Client: The target is a CheW-like domain-containing protein from Haliea sp., possibly just one domain of it. Its sequence is: MPAALDALASLRERWRASATPVPVVAPVPTPWRGVRVRLAETWQLFPQSALDAVIPCPAVSRIPGTRPFVMGVASWQGGLIPVLSGECLFGLADAPGPARGYALVVRRRGFHFALTTAELRGPLTLAEEAFTESIPPTAPRAEWCSGSVEFGGQVLAVVDIDRLLSDPRLSDTVLPRPCSEESLS

My starting design, a 63-residue minibinder, is: SWEELVEEMREELPPEIAEGLEKQIENADPEQLEEILNSFYILFFNHPDLYEAFREYVEERRQ

Predicted structure:
């Protein structure tokens, strides 16, 4: 048998061995994928498509006099990136805790920042039928949510990153400067 | 003037961070410059003069 055919057979065997068959998961509906994110004691669902990366929470350099949810800046991919406290931004804490665990990198609609979390769990793959438009009245920042999902006996609010990015608390011109009336905001 | 305000406001914006922003702006393409403006204004919440100078500094590099 030619050596090239032996090499190909060996590669195919390793690929089969390393490609353990996925458990019988429904063969590909249009899957929605999300990351389960704990902010303080509340679990929410962030669309995976809205995240640029999930990274270990970086070392943060603090900047004085910022809003409570601003932790500072960190190095990321050769530049600086703002780091925001997820718990504070979602109204679940008055001040950031220690920068630990993992952060969500959002790069979308001209924004690029990291959002800290208390805990992350791996991706959840769901069929479209799992979603409902109802949002628990206790959901933090319910105005940023697009719906909810039942998982593991819990109702998880689904965060819409575009609504978050459009909120004046995040995207507002920070301070009014009445130099002229044209600057009204 | 960004350069003047950075020197005057060293306690509000640490010089190391200002230098890092300047290097990032110098190396940025137009899309990255927009991201910088959108993402970093939040650091200037209490300092509109510094924000306005920052914005002008970025806009000069956009050209």
């Amino acid at each position: 048998m030619p050596a090239a055919l032996d090499a190909l057979a060996s590669l195919r065997e390793r690929w089969r061995a390393s490609a353990t068959p996925v458990p019988v998961v429904a063969p590909v509906p249009t899957p929605w994928r999300g990351v389960r994110v704990r902010l303080a004691e509340t679990w929410q669902l962030f669309p995976q498509s809205a995240l640029d990366a999930v990274i270990p929470c970086p070392a943060v350099s603090r900047i004085p006099g910022t809003r409570p949810f601003v932790m500072g800046v960190a190095s990321w991919q050769g530049g600086l990136i703002p780091v925001l406290s997820g718990e504070c931004l979602f109204g679940l804490a008055d001040a950031p805790g220690p920068a630990r665990g993992y952060a969500l990198v959002v790069r979308r609609r001209g924004f690029h920042f990291a959002l800290t979390t208390a805990e992350l769990r791996g991706p959840l793959t769901l069929a479209e039928e799992a979603f409902t438009e109802s949002i628990p009245p206790t959901a933090p920042r319910a105005e940023w949510c697009s719906g909810s999902v039942e998982f593991g006996g819990q109702v998880l609010a689904v965060v819409d990153i575009d609504r978050l990015l459009s909120d004046p608390r995040l995207s507002d011109t920070v301070l009014p400067r009445p130099c002229s009336e044209e600057s009204l905001s | 003037s960004w350069e003047e305000l950075v020197e005057e406001m060293r306690e509000e914006l640490p010089p190391e961070i200002a230098e890092g922003l300047e290097k990032q702006i110098e190396n940025a393409d137009p899309e990255q410059l927009e991201e910088i403006l959108n993402s970093f204004y939040i650091l200037f919440f209490n300092h509109p003069d510094l924000y306005e100078a920052f914005r002008e500094y970025v806009e000069e590099r956009r050209q």

Where does it sit?

Consultant: On target strands bearing Val73, Leu80 and Pro82, the loop around Ile63 to Val70, and patches near Arg107 and Ser171. The binder's third helix supplies most contacts. Every structure and binding verdict here is a prediction from modelling, not a measurement.

Client: Say whether E11S+F40S raises binding.

Consultant: It doesn't; predicted binding falls sharply, with no reliable pose. Binder Glu11 only grazes target Pro64, whereas Phe40 rests on the target's Val73, Leu80, Ile81 and Pro82. Stripping that ring from a hydrophobic patch is the likelier cause, though the swaps come together.

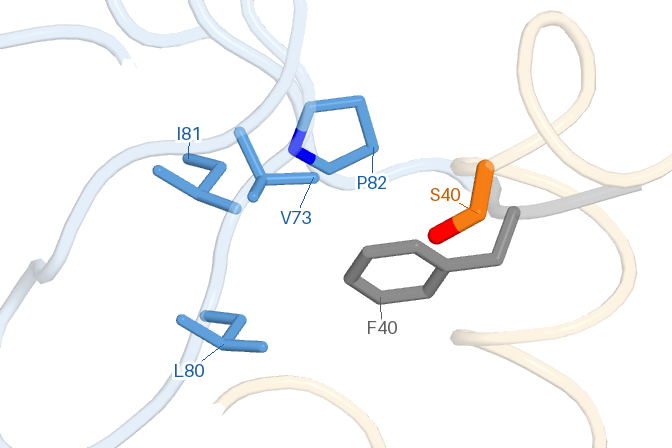
F40S on the earlier pose beside Val73, Leu80, Ile81 and Pro82, with the old side chain gray, the new orange and target residues blue. In every panel, a dashed line is a polar contact in that particular model; the discussion ignores those that don't recur across predictions.

Client: Is the Q24G variant stronger or weaker?

Consultant: Much weaker in the prediction, with no dependable placement. Gln24, in the binder's second helix, lies against target Gly79 and Leu80 and hydrogen-bonds to the latter's backbone. Glycine offers no side chain for this and may also loosen the helix.

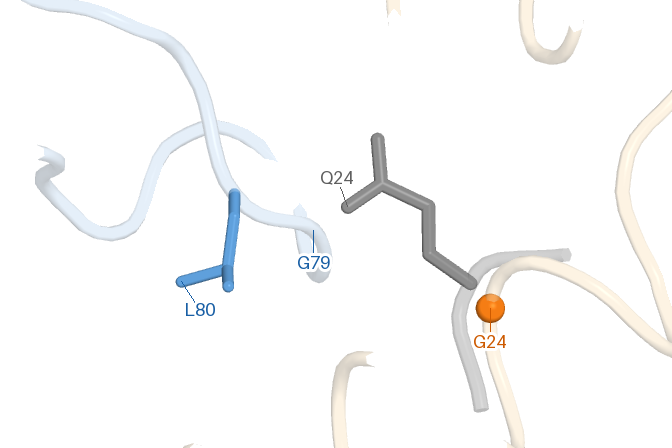
Q24G laid onto the earlier pose, by target Gly79 and Leu80.

Client: Is binding lost with E35D+F44Y?

Consultant: Yes, predicted binding declines steeply, and docking becomes uncertain. Binder Glu35 forms a salt bridge with target Arg107; aspartate keeps the charge but may not reach. Binder Phe44 hardly meets target Leu175, yet an added hydroxyl could disturb the binder's own packing, so either swap may matter.

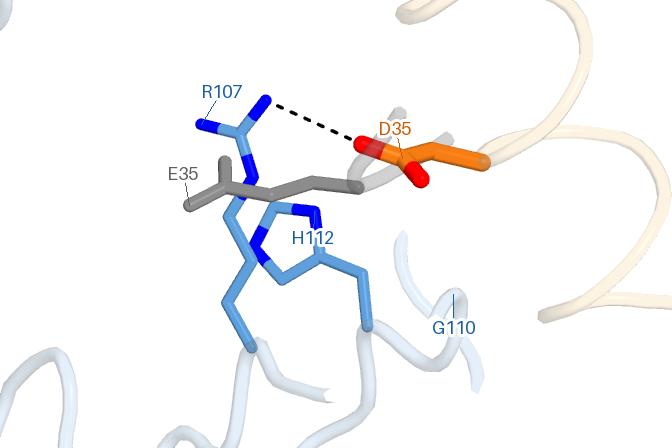
E35D near target Arg107, Gly110 and His112.

Client: Does F40V+F45L sacrifice binding strength?

Consultant: Yes, a great deal is expected to go, and no convincing pose emerges. Both binder rings shrink: Phe40 on the hydrophobic patch, and Phe45 against target Arg67 and Val174. Hydrophobicity alone seems insufficient at one or both positions.

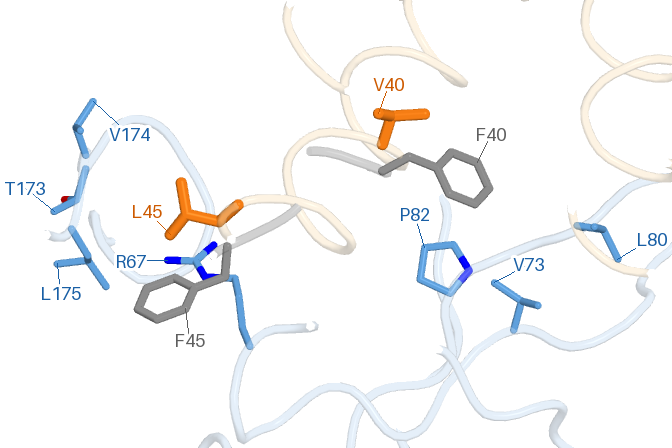
F40V+F45L with target Arg67, Val73, Leu80, Pro82 and Val174.

Client: How does L43F alter recognition of the target?

Consultant: Modelled recognition worsens. Binder Leu43 touches target Ile63 and Val73; phenylalanine keeps Ile63 but trades Val73 for Thr66 and Val70. Binder His47 gains hydrogen bonds to the target loop, so contact counts don't explain the decline. The ring may simply fit awkwardly.

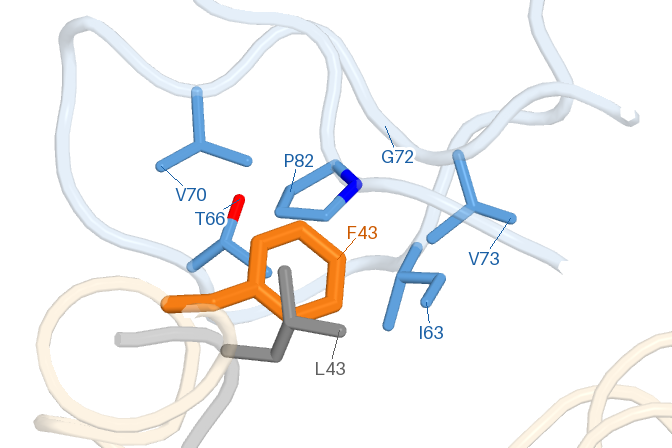
L43F among target Ile63, Thr66, Val70 and Val73.

Client: Does I17V+Y41K raise binding?

Consultant: It does, in the prediction, and this becomes the baseline, the design to beat. In the binder's second helix, Val17 keeps isoleucine's contacts with target Ile63 and Val73. Lys41 stays against target Ser171 and Asp172, whose charge may suit it, but loses tyrosine's hydrogen bond to the Leu170 backbone. Binder Leu13 and Pro14 also settle against target Ile63 and Pro64. Neither swap can take sole credit.

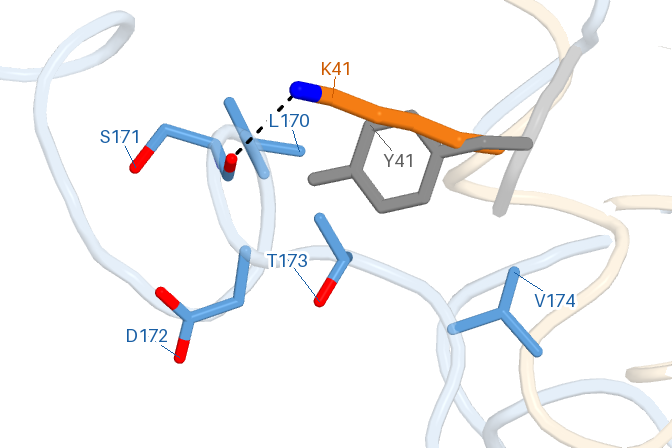
Y41K beside target Leu170, Ser171 and Asp172.

Client: Pick the word for the I42P variant: stronger or weaker?

Consultant: Stronger, as computed, so it is carried forward. Binder Ile42 touches target Phe69, Leu84, Phe111 and Leu170. Proline gives up Leu84 and Phe111 but adds packing and a backbone-to-backbone hydrogen bond with target Arg67. Binder Asn46 now pairs with target Gly65 through its own backbone too. Proline often disrupts helices, but near this helix's end it may shape the chain to match the target loop.

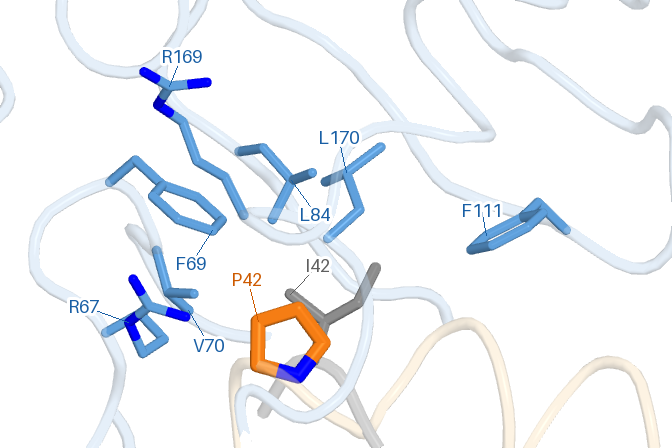
I42P with target Arg67, Phe69, Leu84, Phe111 and Leu170.

Client: Is binding lost with Q32F+E35K?

Consultant: Yes, the predicted loss is large, with no trustworthy pose. Binder Gln32 has no lasting target contact, but Glu35 pairs with target Arg107, where lysine would put like charges together. That is the plausible cause, although the new phenylalanine may contribute.

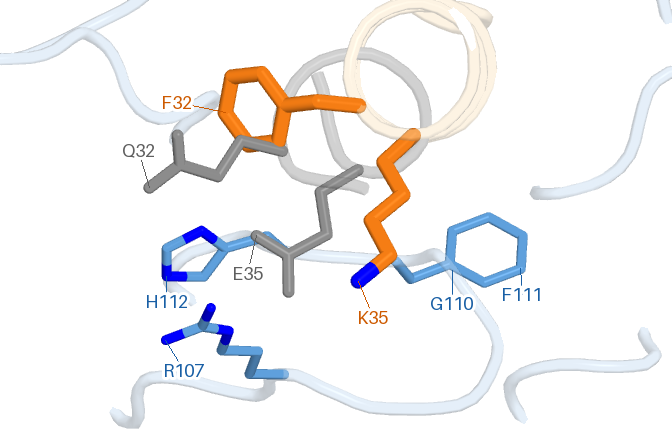
Q32F+E35K near target Arg107, Gly110, Phe111 and His112.

Client: Does N38Y+Y51H cost binding strength?

Consultant: Yes, predicted strength drops. Binder Asn38 hydrogen-bonds to the backbone of target Gly110; tyrosine merely leans on Gly110 and Phe111, and binder Glu35 loses its packing against Arg107. Binder position 51 makes no consistent contact either way, which points toward the missing bond without proving it.

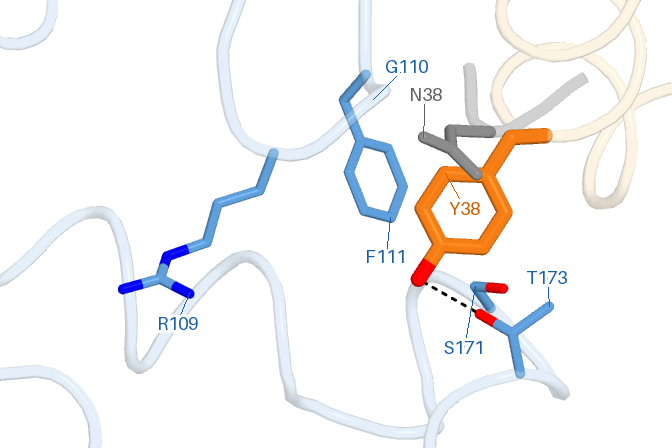
N38Y beside target Gly110 and Phe111.

Client: How does F45W alter recognition?

Consultant: Predicted recognition is essentially unchanged, so the baseline keeps Phe45. Both binder rings lie against target Thr66 and Arg67, and tryptophan also reaches Arg177. There seems to be room for a larger ring, but little reward.

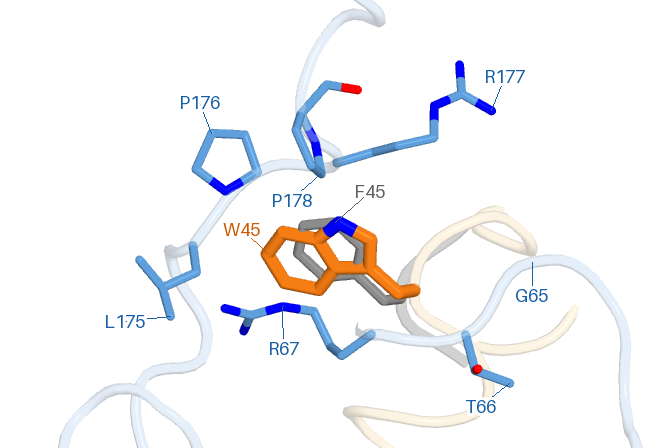
F45W with target Thr66, Arg67 and Arg177.

Client: Say whether K41Y+L43I raises binding.

Consultant: It does in the model, and both swaps join the baseline. Binder Lys41 by now touches only target Ser171, while the restored tyrosine covers Asp172 too. Binder Ile43 keeps leucine's current contacts with target Thr66, Val70 and Pro82 and adds Ile63, suggesting its branched shape fits well. Tyr51, in the binder's fourth helix, gains a hydrogen bond to Asp172. Credit can't be divided, but the earlier gain evidently needn't mean that position 41 prefers lysine.

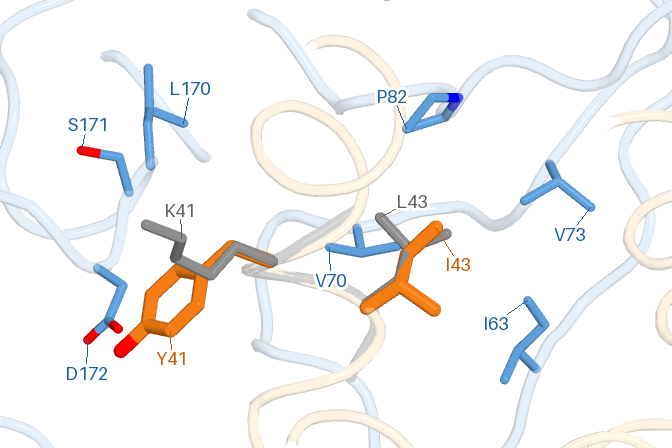
K41Y+L43I with target Ile63, Val70, Pro82, Ser171 and Asp172.

Client: Is the N38S+P42F variant stronger or weaker?

Consultant: Far weaker, by prediction. Binder Ser38 touches target Phe111 but lacks asparagine's bond to Gly110. Binder Phe42 recovers the hydrophobic contacts isoleucine had, yet loses proline's backbone bond to target Arg67, and binder Tyr51 leaves Asp172. Extra hydrophobic packing apparently can't replace those polar links.

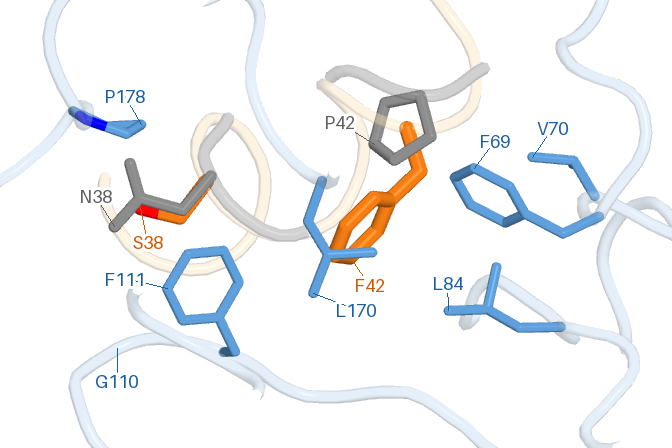
N38S+P42F with target Phe69, Leu84, Gly110, Phe111 and Leu170.

Client: Is binding lost with N46A+H47F?

Consultant: No, it's predicted to hold about level, and the baseline stays. Binder loop residues Asn46 and His47 hydrogen-bond to the backbone of target Gly65 and Pro64. Alanine and phenylalanine instead nestle against Thr66 and Ile63. The binder's bonds from Asn38 and Pro42 also disappear, so new packing may be compensating.

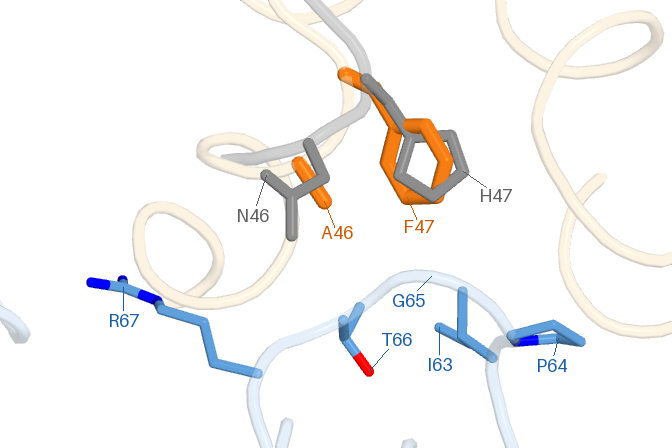
N46A+H47F along the target loop from Ile63 to Arg67.

Client: Does S39Y+I43V sacrifice binding strength?

Consultant: Yes, heavily in the prediction, leaving no credible pose. Binder Ser39 sits against target Pro82 and hydrogen-bonds to the His112 backbone, a spot tyrosine could crowd. Valine at binder position 43 may underfill the space isoleucine occupies. Either could be responsible.

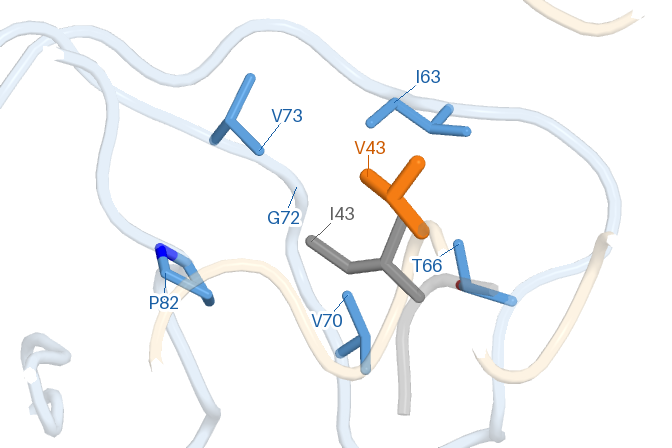
I43V on the earlier pose, among target Ile63, Thr66, Val70 and Pro82.

Client: What does V17E+N46S do to recognition?

Consultant: Computed recognition worsens greatly, and the binder has no assured placement. Glutamate puts a charge where binder Val17 meets the hydrophobic Ile63 and Val73 of the target. Serine may lose binder Asn46's bond to target Gly65, but the alanine variant manages without it, so I suspect the charge more.

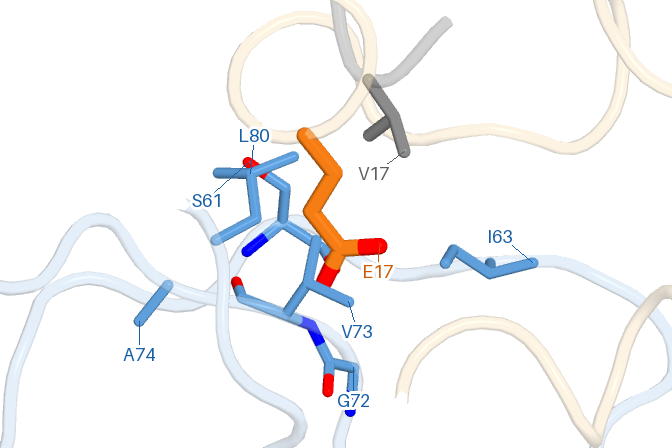
V17E laid onto the earlier pose, near target Ile63 and Val73.

Client: Does N46T+H47V raise binding?

Consultant: It doesn't; it lowers predicted binding. Binder Thr46 retains a bond to target Gly65, but Val47 loses histidine's bond to Pro64 and finds no stable partner. Binder Pro42 also parts from target Arg67. Unlike the alanine and phenylalanine pair, these swaps add no packing of their own, which may explain the difference.

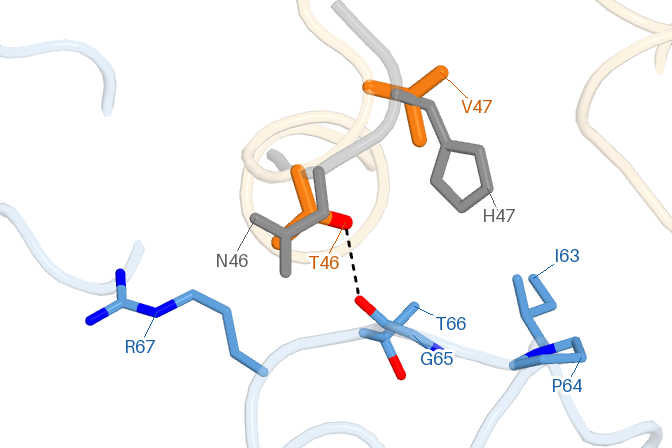
N46T+H47V beside target Pro64, Gly65 and Arg67.

Client: Which design is best overall?

Consultant: The one carrying I17V+I42P+L43I, with Tyr41 restored. It has a confident modelled interface and is predicted to bind far better than the start: SWEELVEEMREELPPEVAEGLEKQIENADPEQLEEILNSFYPIFFNHPDLYEAFREYVEERRQ

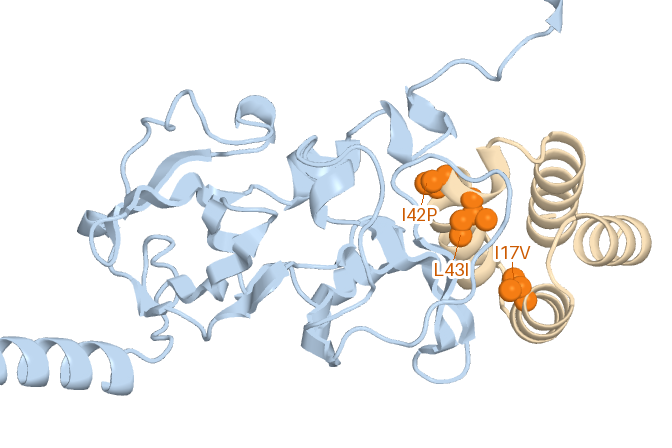
The final complex, target pale blue and binder pale orange, with side chains that differ from the start as orange spheres.

Client: So what does this target want from a binder?

Consultant: The predictions favor a well-fitted hydrophobic center: binder Phe40 over target Val73 and Leu80 to Pro82, a modest aliphatic residue at 17 against Ile63 and Val73, and isoleucine at 43. Proline at 42 suits the Arg67 loop, an aromatic at 45 lies along it, and Tyr41 and Tyr51 meet Asp172.

Around that center, they favor binder Glu35 opposite target Arg107, with Gln24, Asn38 and Ser39 hydrogen-bonding to exposed target backbone. Binder positions 46 and 47 appear to accept either hydrogen bonding or replacement packing.

They disfavor glycine at binder position 24 and phenylalanine at 43. Less certainly, because those swaps come paired, avoid shrinking Phe40, shortening Glu35 or reversing its charge, placing a charge at 17, or adding bulk at 38, 39 or 42.